The target was a bacterial ketosteroid isomerase homolog.

Target sequence: MGRGIDVVHTFWERVWQGLDYDAIDELVAEDFVLITGGQRIESRPAFKKWAEGFGSGFDDLTFEVVESFENHDGSRVCSLWRLTGRNNGAFGTEPDGQPIEMSGTAVWIVGEDGKLRSNKVERNAFEVYQQLTTSN

Starting nanobody, numbered sequentially along its chain: QVQLVETGGGLVQPGGSLKLSCAASGSITSRYIMGWYRQAPGKQRELVATMFSDGATKSEDSVKGRFTISRDNAKNTVYLQMNSLKPEDTAVYYCNAKNTFRGTLDYWGQGTQVTVSS

Predicted starting complex, target first:
Amino acid sequence: MGRGIDVVHTFWERVWQGLDYDAIDELVAEDFVLITGGQRIESRPAFKKWAEGFGSGFDDLTFEVVESFENHDGSRVCSLWRLTGRNNGAFGTEPDGQPIEMSGTAVWIVGEDGKLRSNKVERNAFEVYQQLTTSN
Amino acid sequence: QVQLVETGGGLVQPGGSLKLSCAASGSITSRYIMGWYRQAPGKQRELVATMFSDGATKSEDSVKGRFTISRDNAKNTVYLQMNSLKPEDTAVYYCNAKNTFRGTLDYWGQGTQVTVSS
């Protein structure tokens, strides 16, 4: 059974591979919580706005799911991913077109209704930020 | 591996319609992200419309309301219905298939020319 992992892969496909942020309205619970690097973003509307903002920082964004796995009942899903693109203001930096490569790990809670309930993300954003602000 | 063949291009007057087809080898239209791209002379290739593996679709802003992507999984074919064509739609149109789990493995067709001219 890959119920939870299938929903998570639909999210990866629609949102980060297709940049279809309206999928968030379909796939994500209203009370969704994103925890990313010490930030907490609550609610589906706030998450959608955050995702649109985050994605806009990259030109030619390409997103790859390297590996995914789930617990016994699919209520918890983990994905290892890689993102590449060109800097268009990522992390508030100058949009200088520098190549970006970033990787991360996302751990999801999937509800019994098949909606995404939370995502906790760790990524090498600090190292990427330092690269984007050094000598530029 | 995956072969994609586009058909249906041609010469059409402004305001006219065309329907492009992309026939795929094998049963991939339900498992891959299928896309239509176009490249006008002197411009970079741009995404026009997307068919996601779950059947959801998206048309890009430049063609929203005028172009519609659809599929027939039994025939392993995706379509692009192009209405209200304008001269700026003139381009070579390419079909693309992308493996969503692997992210970076793309297959492209040879392209079909669409020319919108009086």
């Amino acid at each position: 059974m890959g119920r939870g992992i299938d929903v998570v892969h639909t999210f990866w496909e629609r949102v980060w591979q297709g940049l279809d942020y309206d999928a968030i309205d379909e796939l994500v619970a209203e009370d969704f919580v994103l925890i990313t690097g010490g930030q907490r973003i609550e609610s589906r509307p706030a998450f959608k706005k955050w995702a649109e903002g985050f994605g806009s920082g990259f030109d030619d964004l390409t997103f790859e799911v390297v590996e995914s796995f789930e617990n016994h009942d699919g209520s918890r899903v983990c994905s290892l991913w890689r993102l590449t693109g060109r800097n268009n203001g990522a992390f508030g930096t100058e949009p200088d077109g520098q190549p970006i490569e970033m990787s991360g790990t996302a751990v999801w809670i999937v509800g019994e209704d098949g909606k995404l309930r939370s995502n906790k993300v760790e990524r090498n954003a600090f190292e990427v930020y330092q690269q984007l602000t050094t000598s530029n | 591996q995956v072969q994609l063949v586009e058909t249906g291009g041609g010469l059409v007057q402004p305001g006219g319609s065309l329907k492009l087809s992309c026939a795929a080898s094998g049963s991939i239209t339900s498992r891959y992200i299928m896309g239509w791209y176009r490249q006008a002379p002197g411009k970079q290739r741009e995404l026009v419309a997307t068919m996601f593996s779950d059947g959801a679709t998206k048309s890009e802003d430049s063609v929203k309301g005028r172009f519609t992507i659809s599929r027939d999984n039994a025939k392993n074919t995706v379509y692009l219905q192009m209405n209200s064509l304008k001269p700026e739609d003139t381009a070579v149109y390419y079909c693309n298939a992308k493996n969503t789990f692997r992210g970076t493995l793309d297959y492209w067709g040879q392209g079909t020319q669409v020319t919108v001219s009086s």

All structures and binding effects described here were inferred by computation, and none was measured.

## Trial 1: Thr104→Ile

With Thr104→Ile in CDR3, the nanobody was expected to be a stronger binder than the starting design. Threonine had only grazed Glu64, on a strand of the target, whereas isoleucine rested against both Glu64 and Thr62. Isoleucine keeps threonine's branched shape but is larger and nonpolar, which probably let it cover the carbon portions of these side chains. The variant became the working design.

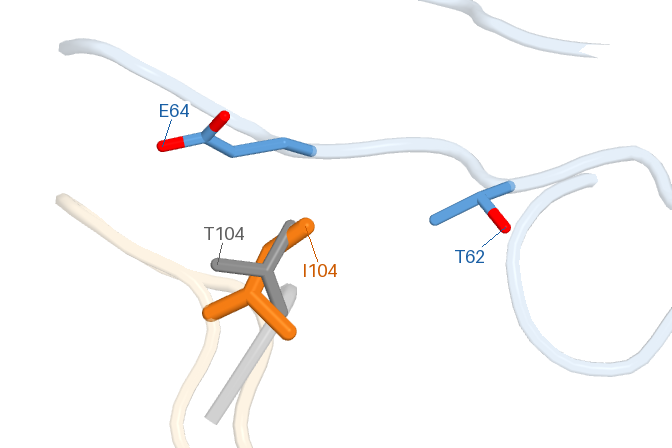
Thr104→Ile beside target Thr62 and Glu64, with the old side chain in gray, the new one in orange and target residues in blue. In every panel, a dashed line is a polar contact in that particular model; the text counts only contacts that most of the models share.

## Trial 2: Gly103→Ala

The neighboring CDR3 mutation, Gly103→Ala, was predicted to give a weaker binder. Glycine's backbone had hydrogen-bonded to target Glu64, but alanine lost that bond and merely brushed Thr62. A backbone hydrogen bond between binder Thr100 and target Val65 also disappeared, suggesting that even a methyl group disturbed how the loop lay along the strand. Glycine was retained.

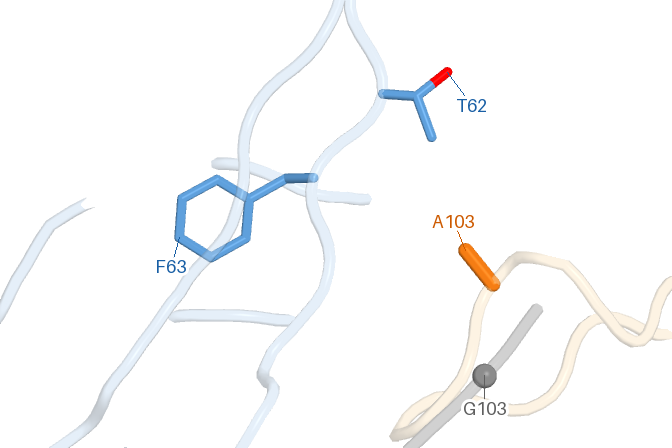
Gly103→Ala near target Thr62 and Phe63, with the old binder superimposed on the new pose.

## Trial 3: Phe52→Tyr

In CDR2, Phe52→Tyr produced what was expected to be a much weaker binder. Phenylalanine had lain against Glu13, Arg14 and Gly18 of the target helix and Asp20 of the following loop. The tyrosine variant could not be placed reliably on the target, so there were no new contacts to explain the result. The mutation was dropped.

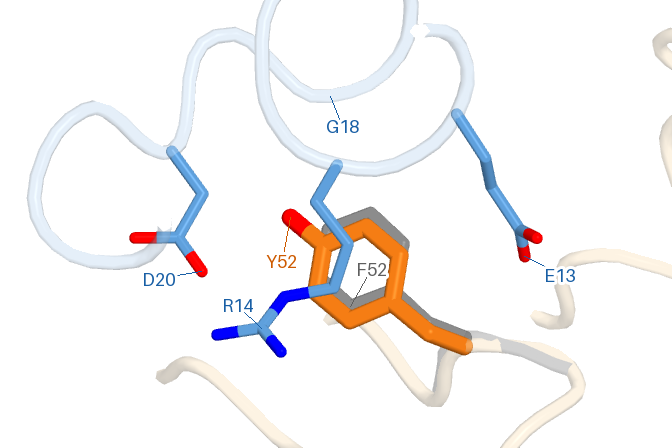
Phe52→Tyr with target Glu13, Arg14, Gly18 and Asp20.

## Trial 4: Thr100→Ile

A stronger binder was expected from Thr100→Ile in CDR3. Isoleucine gave up threonine's hydrogen bond to target Gln17 but still leaned on that residue, added packing against Glu13 and Phe63, and preserved the backbone bond to Val65. A nonpolar side chain spanning helix and strand apparently outweighed the lost polar contact.

Elsewhere, binder Ile33 met target Gln17, and binder Lys58 gained a hydrogen bond to the backbone of target Gly18. Binder Asp54 now touched target Thr10 and was no longer close to the like charge of Glu13. Ile100 joined Ile104 in the working design.

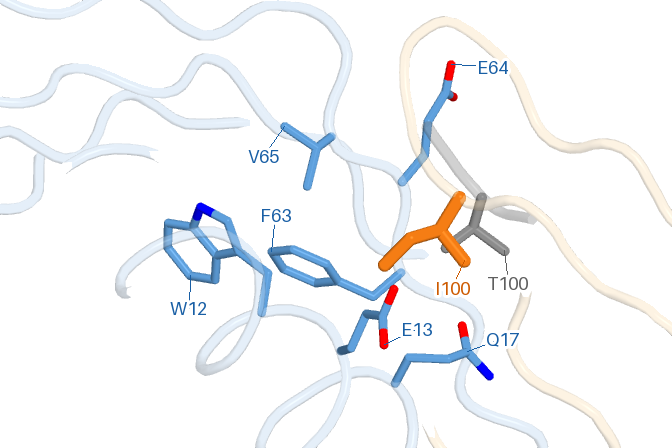
Thr100→Ile among target Trp12, Glu13, Gln17, Phe63, Glu64 and Val65.

## Trial 5: Phe52→Tyr

Phe52→Tyr, now made with Ile100 present, was again expected to yield a much weaker binder. This time there was a pose to examine: tyrosine stayed against target Glu13 and Arg14 but lost phenylalanine's contacts with Gly18 and Asp20. Although binder Ile100 picked up target Trp12, the binder lost the Asp54 salt bridge to Arg14, the Lys58 bond to Gly18 and the Ile33 contact with Gln17. The added hydroxyl may have lacked room and displaced CDR2. Phenylalanine stayed.

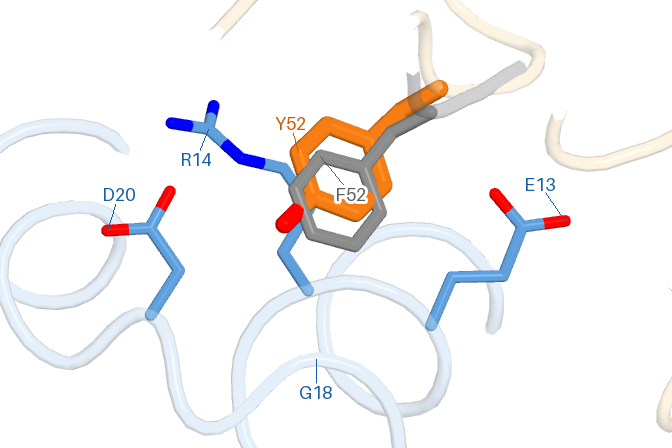
Phe52→Tyr alongside target Glu13, Arg14, Gly18 and Asp20.

## Trial 6: Ser53→Asn

The CDR2 variant Ser53→Asn was expected to be a weaker binder. Serine had hydrogen-bonded to target Glu13 through both its backbone and its side chain. Asparagine touched the glutamate and still bonded to it, but the backbone bond was gone, as was binder Ile33's contact with target Gln17. Serine's shortness probably allowed the carboxylate to reach backbone and side chain together. The working design was unchanged.

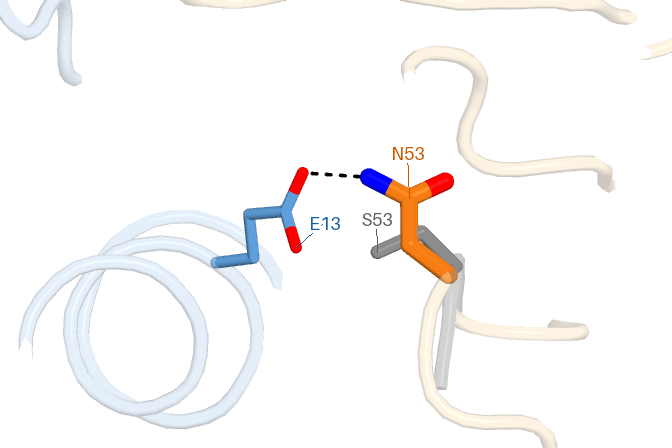
Ser53→Asn next to target Glu13.

## Trial 7: Ile100→Met

Ile100→Met in CDR3 led to a predicted weaker binder. Methionine kept the backbone bond to target Val65 and lay against His9, Glu13 and Val65, but abandoned Gln17 and Phe63. Binder Phe101 lost target Glu13, Gly103 lost its bond to target Glu64, and Asp54 came near the negative charge of Glu13. Since both side chains are nonpolar, the likely difference was shape, methionine being longer and unbranched. Isoleucine remained.

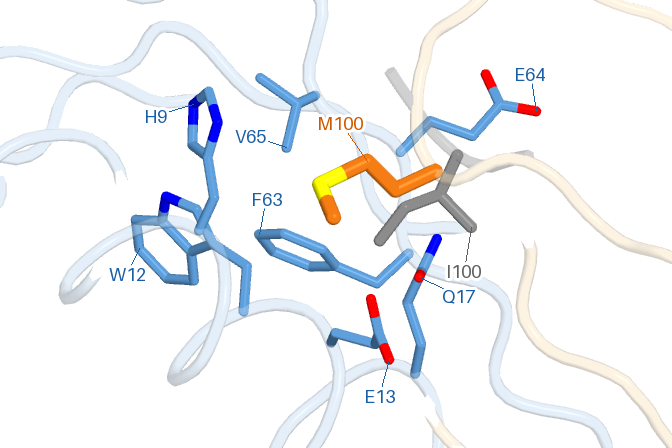
Ile100→Met amid target His9, Trp12, Glu13, Gln17, Phe63, Glu64 and Val65.

## Trial 8: Asp54→Ser

After Asp54→Ser in CDR2, the nanobody was expected to be a weaker binder. Aspartate had formed a salt bridge with target Arg14 and rested on Thr10, while the short, neutral serine only skimmed Thr10, Glu13 and Arg14. Binder Lys58 also lost its bond to target Gly18. A negative charge here seemed worth having despite the acidic Glu13 in the vicinity, and aspartate was kept.

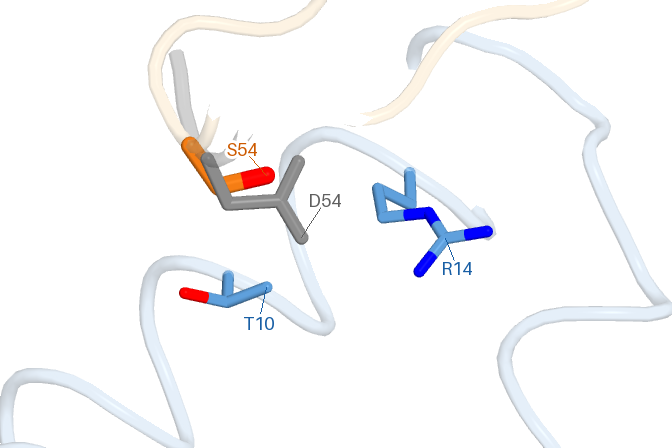
Asp54→Ser with target Thr10 and Arg14.

## Trial 9: Phe52→Asp

A much weaker binder was predicted for Phe52→Asp in CDR2. No dependable pose emerged, leaving the new contacts unknown. Removing the ring presumably sacrificed its packing across the end of the target helix, and a carboxylate would have been poorly matched to target Glu13 and Asp20. The mutation was not carried forward.

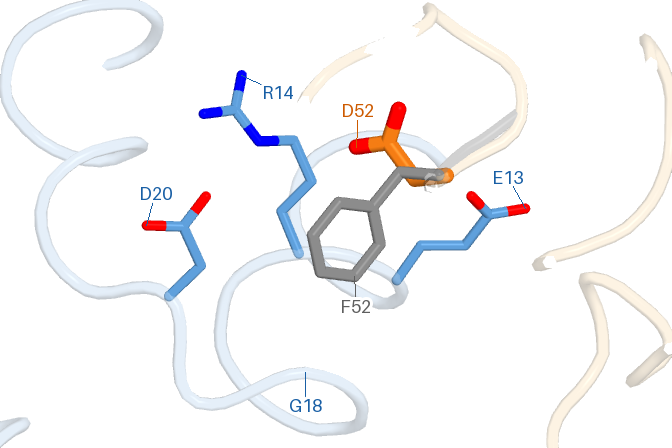
Phe52→Asp with target Glu13, Arg14, Gly18 and Asp20, the variant superimposed on the earlier design's pose.

## Trial 10: Gly103→Val

Gly103→Val in CDR3 was expected to make the nanobody a much weaker binder. Valine touched target Glu64 but lacked glycine's backbone hydrogen bond to it. Its binder neighbors suffered too: Phe101 left target Glu13, Arg102 lost its backbone bond to Val65, and Ile104 left Thr62. As with alanine, a side chain appeared to disrupt the loop's fit, and the bulkier one cost more. The working design kept glycine.

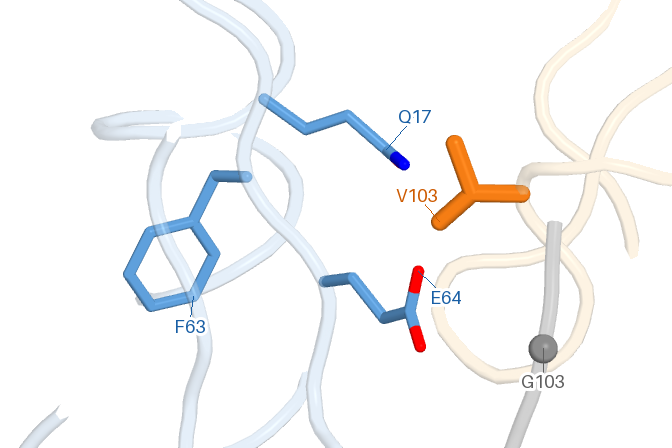
Gly103→Val near target Gln17, Phe63 and Glu64, with the old binder overlaid on the new pose.

## Trial 11: Ile100→Leu

Ile100→Leu, an exchange of isomers in CDR3, gave an expected weaker binder. Leucine retained target Gln17 and the backbone bond to Val65, but traded packing against Glu13 and Phe63 for His9, Trp12 and Val65. Binder Asp54 left target Thr10 and neared the like charge of Glu13, while binder Lys58 lost its bond to Gly18 and Lys98 its contact with Gln17. Like threonine and methionine, leucine missed target Phe63, suggesting that both isoleucine's size and its branch point mattered. Leucine was set aside.

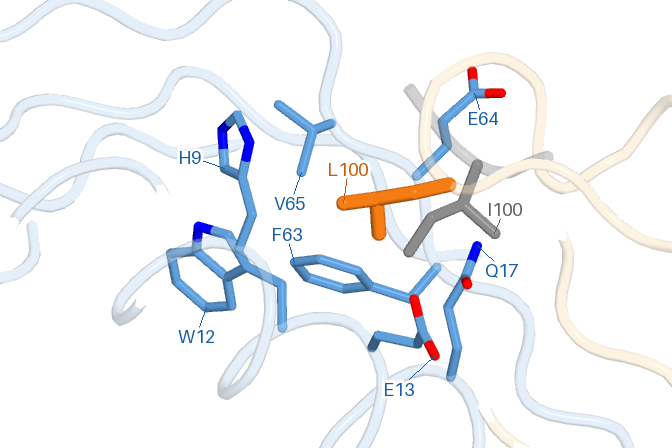
Ile100→Leu among target His9, Trp12, Glu13, Gln17, Phe63, Glu64 and Val65.

## Trial 12: Lys58→Arg

The nanobody carrying Lys58→Arg in CDR2 was expected to be a weaker binder. Lysine had hydrogen-bonded to the target backbone at Gly18 and Leu19. Arginine held the Leu19 bond and lay against Asp20, but lost Gly18. With the charge unchanged, lysine's compact amino group probably suited the carbonyls at the helix end better than a broad guanidinium group did. Lysine stayed in place.

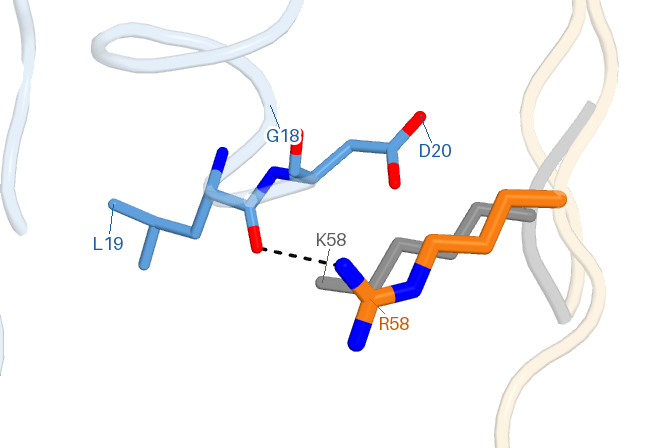
Lys58→Arg beside target Gly18, Leu19 and Asp20.

## Trial 13: Arg102→Tyr

In CDR3, Arg102→Tyr was expected to produce a stronger binder. Tyrosine preserved arginine's backbone hydrogen bond to target Val65 and added packing against Val66 and Glu67, while binder Ile100 gained contact with target Trp12. The flat ring plausibly covered more of the strand without disturbing the backbone pairing. Tyr102 entered the working design alongside Ile100 and Ile104.

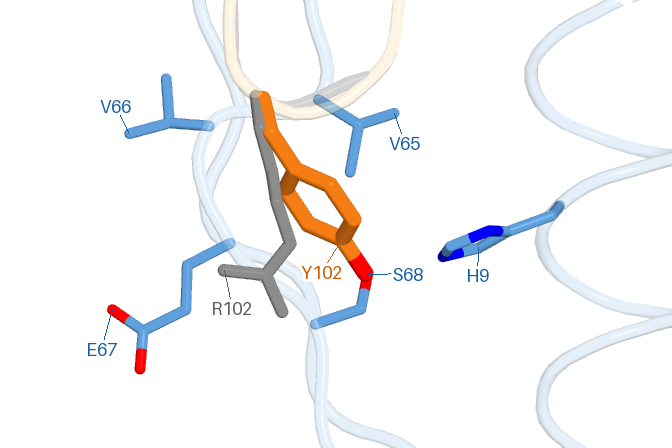
Arg102→Tyr with target His9, Val65, Val66, Glu67 and Ser68.

## Trial 14: Phe52→Trp

For Phe52→Trp in CDR2, the prediction was a weaker binder. Tryptophan kept phenylalanine's packing partners and added hydrogen bonds to target Gln17 and the backbone of Glu13. However, binder Lys58 lost its bonds to target Gly18 and Leu19, and binder Lys98 parted from Gln17. The larger ring seemed to gain its own contacts at the expense of others, and it was not adopted.

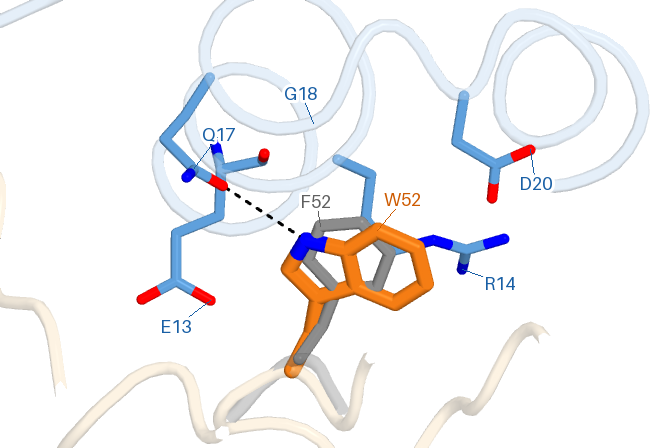
Phe52→Trp among target Glu13, Arg14, Gln17, Gly18 and Asp20.

## Trial 15: Arg31→Ser

With Arg31→Ser in CDR1, the nanobody was expected to be about as strong a binder as before. Both residues made only glancing contact with target Glu13, so arginine's positive charge had apparently contributed little there. The working design retained Arg31.

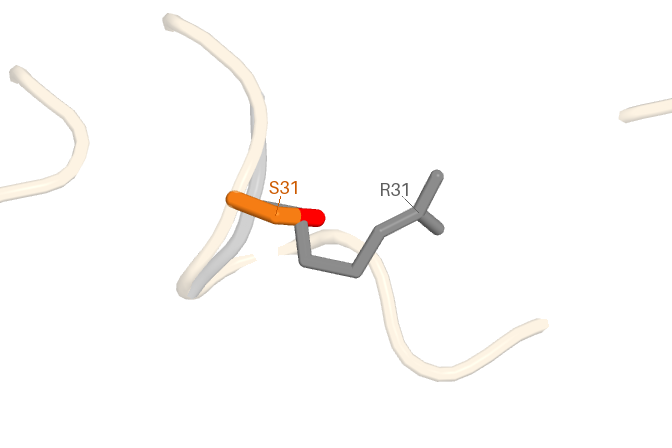
Arg31→Ser, with no target residue near enough to be drawn.

## Trial 16: Gly103→Tyr

Gly103→Tyr in CDR3 resulted in what was expected to be a much weaker binder. Tyrosine forfeited the backbone bond to target Glu64 and scarcely reached Val66. Binder Ile100 exchanged target Phe63 for His9 and Val65, binder Lys98 and Phe101 lost Gln17 and Glu13 respectively, and binder Asp54 approached the like charge of Glu13. Every replacement tried for this glycine had broken the Glu64 bond, pointing to a need for its small size or backbone freedom. Glycine was kept.

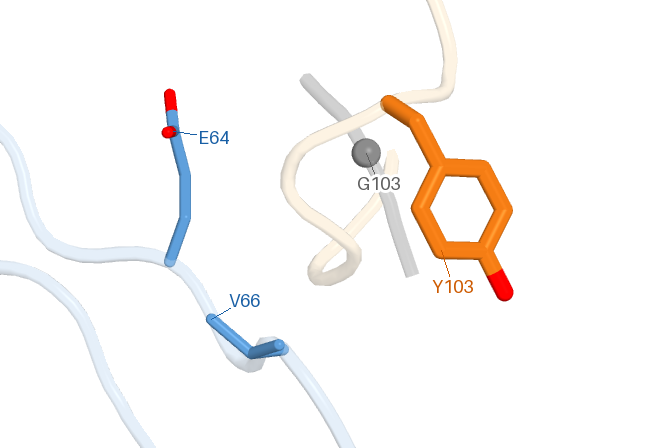
Gly103→Tyr near target Glu64 and Val66.

## The final design and the target's preferences

The best design was that of trial 13, combining Thr100→Ile, Arg102→Tyr and Thr104→Ile. It was expected to be a much stronger binder than the starting nanobody, and its interface was predicted with confidence.

Final sequence: QVQLVETGGGLVQPGGSLKLSCAASGSITSRYIMGWYRQAPGKQRELVATMFSDGATKSEDSVKGRFTISRDNAKNTVYLQMNSLKPEDTAVYYCNAKNIFYGILDYWGQGTQVTVSS

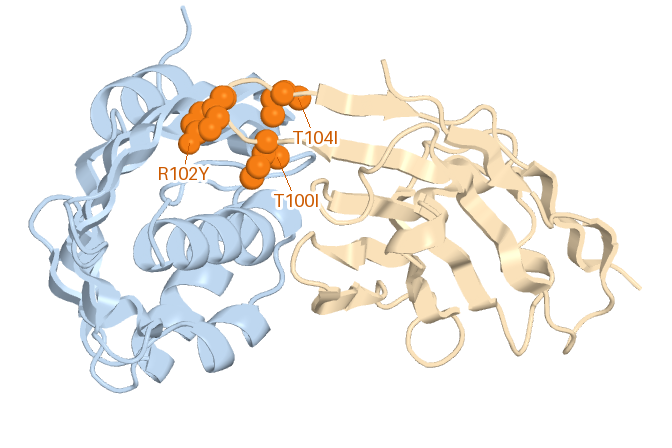
The whole final complex, with the target in pale blue, the binder in pale orange and side chains that differ from the start as orange spheres.

Along the target strand, the predictions favored a CDR3 that combined backbone hydrogen bonds with side-chain packing. Binder Ile100 and Tyr102 bonded to the backbone of target Val65, and Gly103 to Glu64. Position 100 was best filled by a nonpolar, beta-branched side chain reaching both the helix and Phe63. An aromatic ring at 102 covered target Val66 and Glu67, and isoleucine at 104 covered Thr62 and Glu64. Binder Phe101, never varied, touched both helix and strand.

At the target helix, the predictions favored the original CDR2: a plain phenyl ring at 52, a small hydroxyl side chain at 53 for target Glu13, an acid at 54 for Arg14, and lysine at 58 for the backbone of Gly18 and Leu19. They weighed most heavily against tyrosine or aspartate at binder position 52 and bulky residues at 103, and disfavored even conservative exchanges at 58 and 100.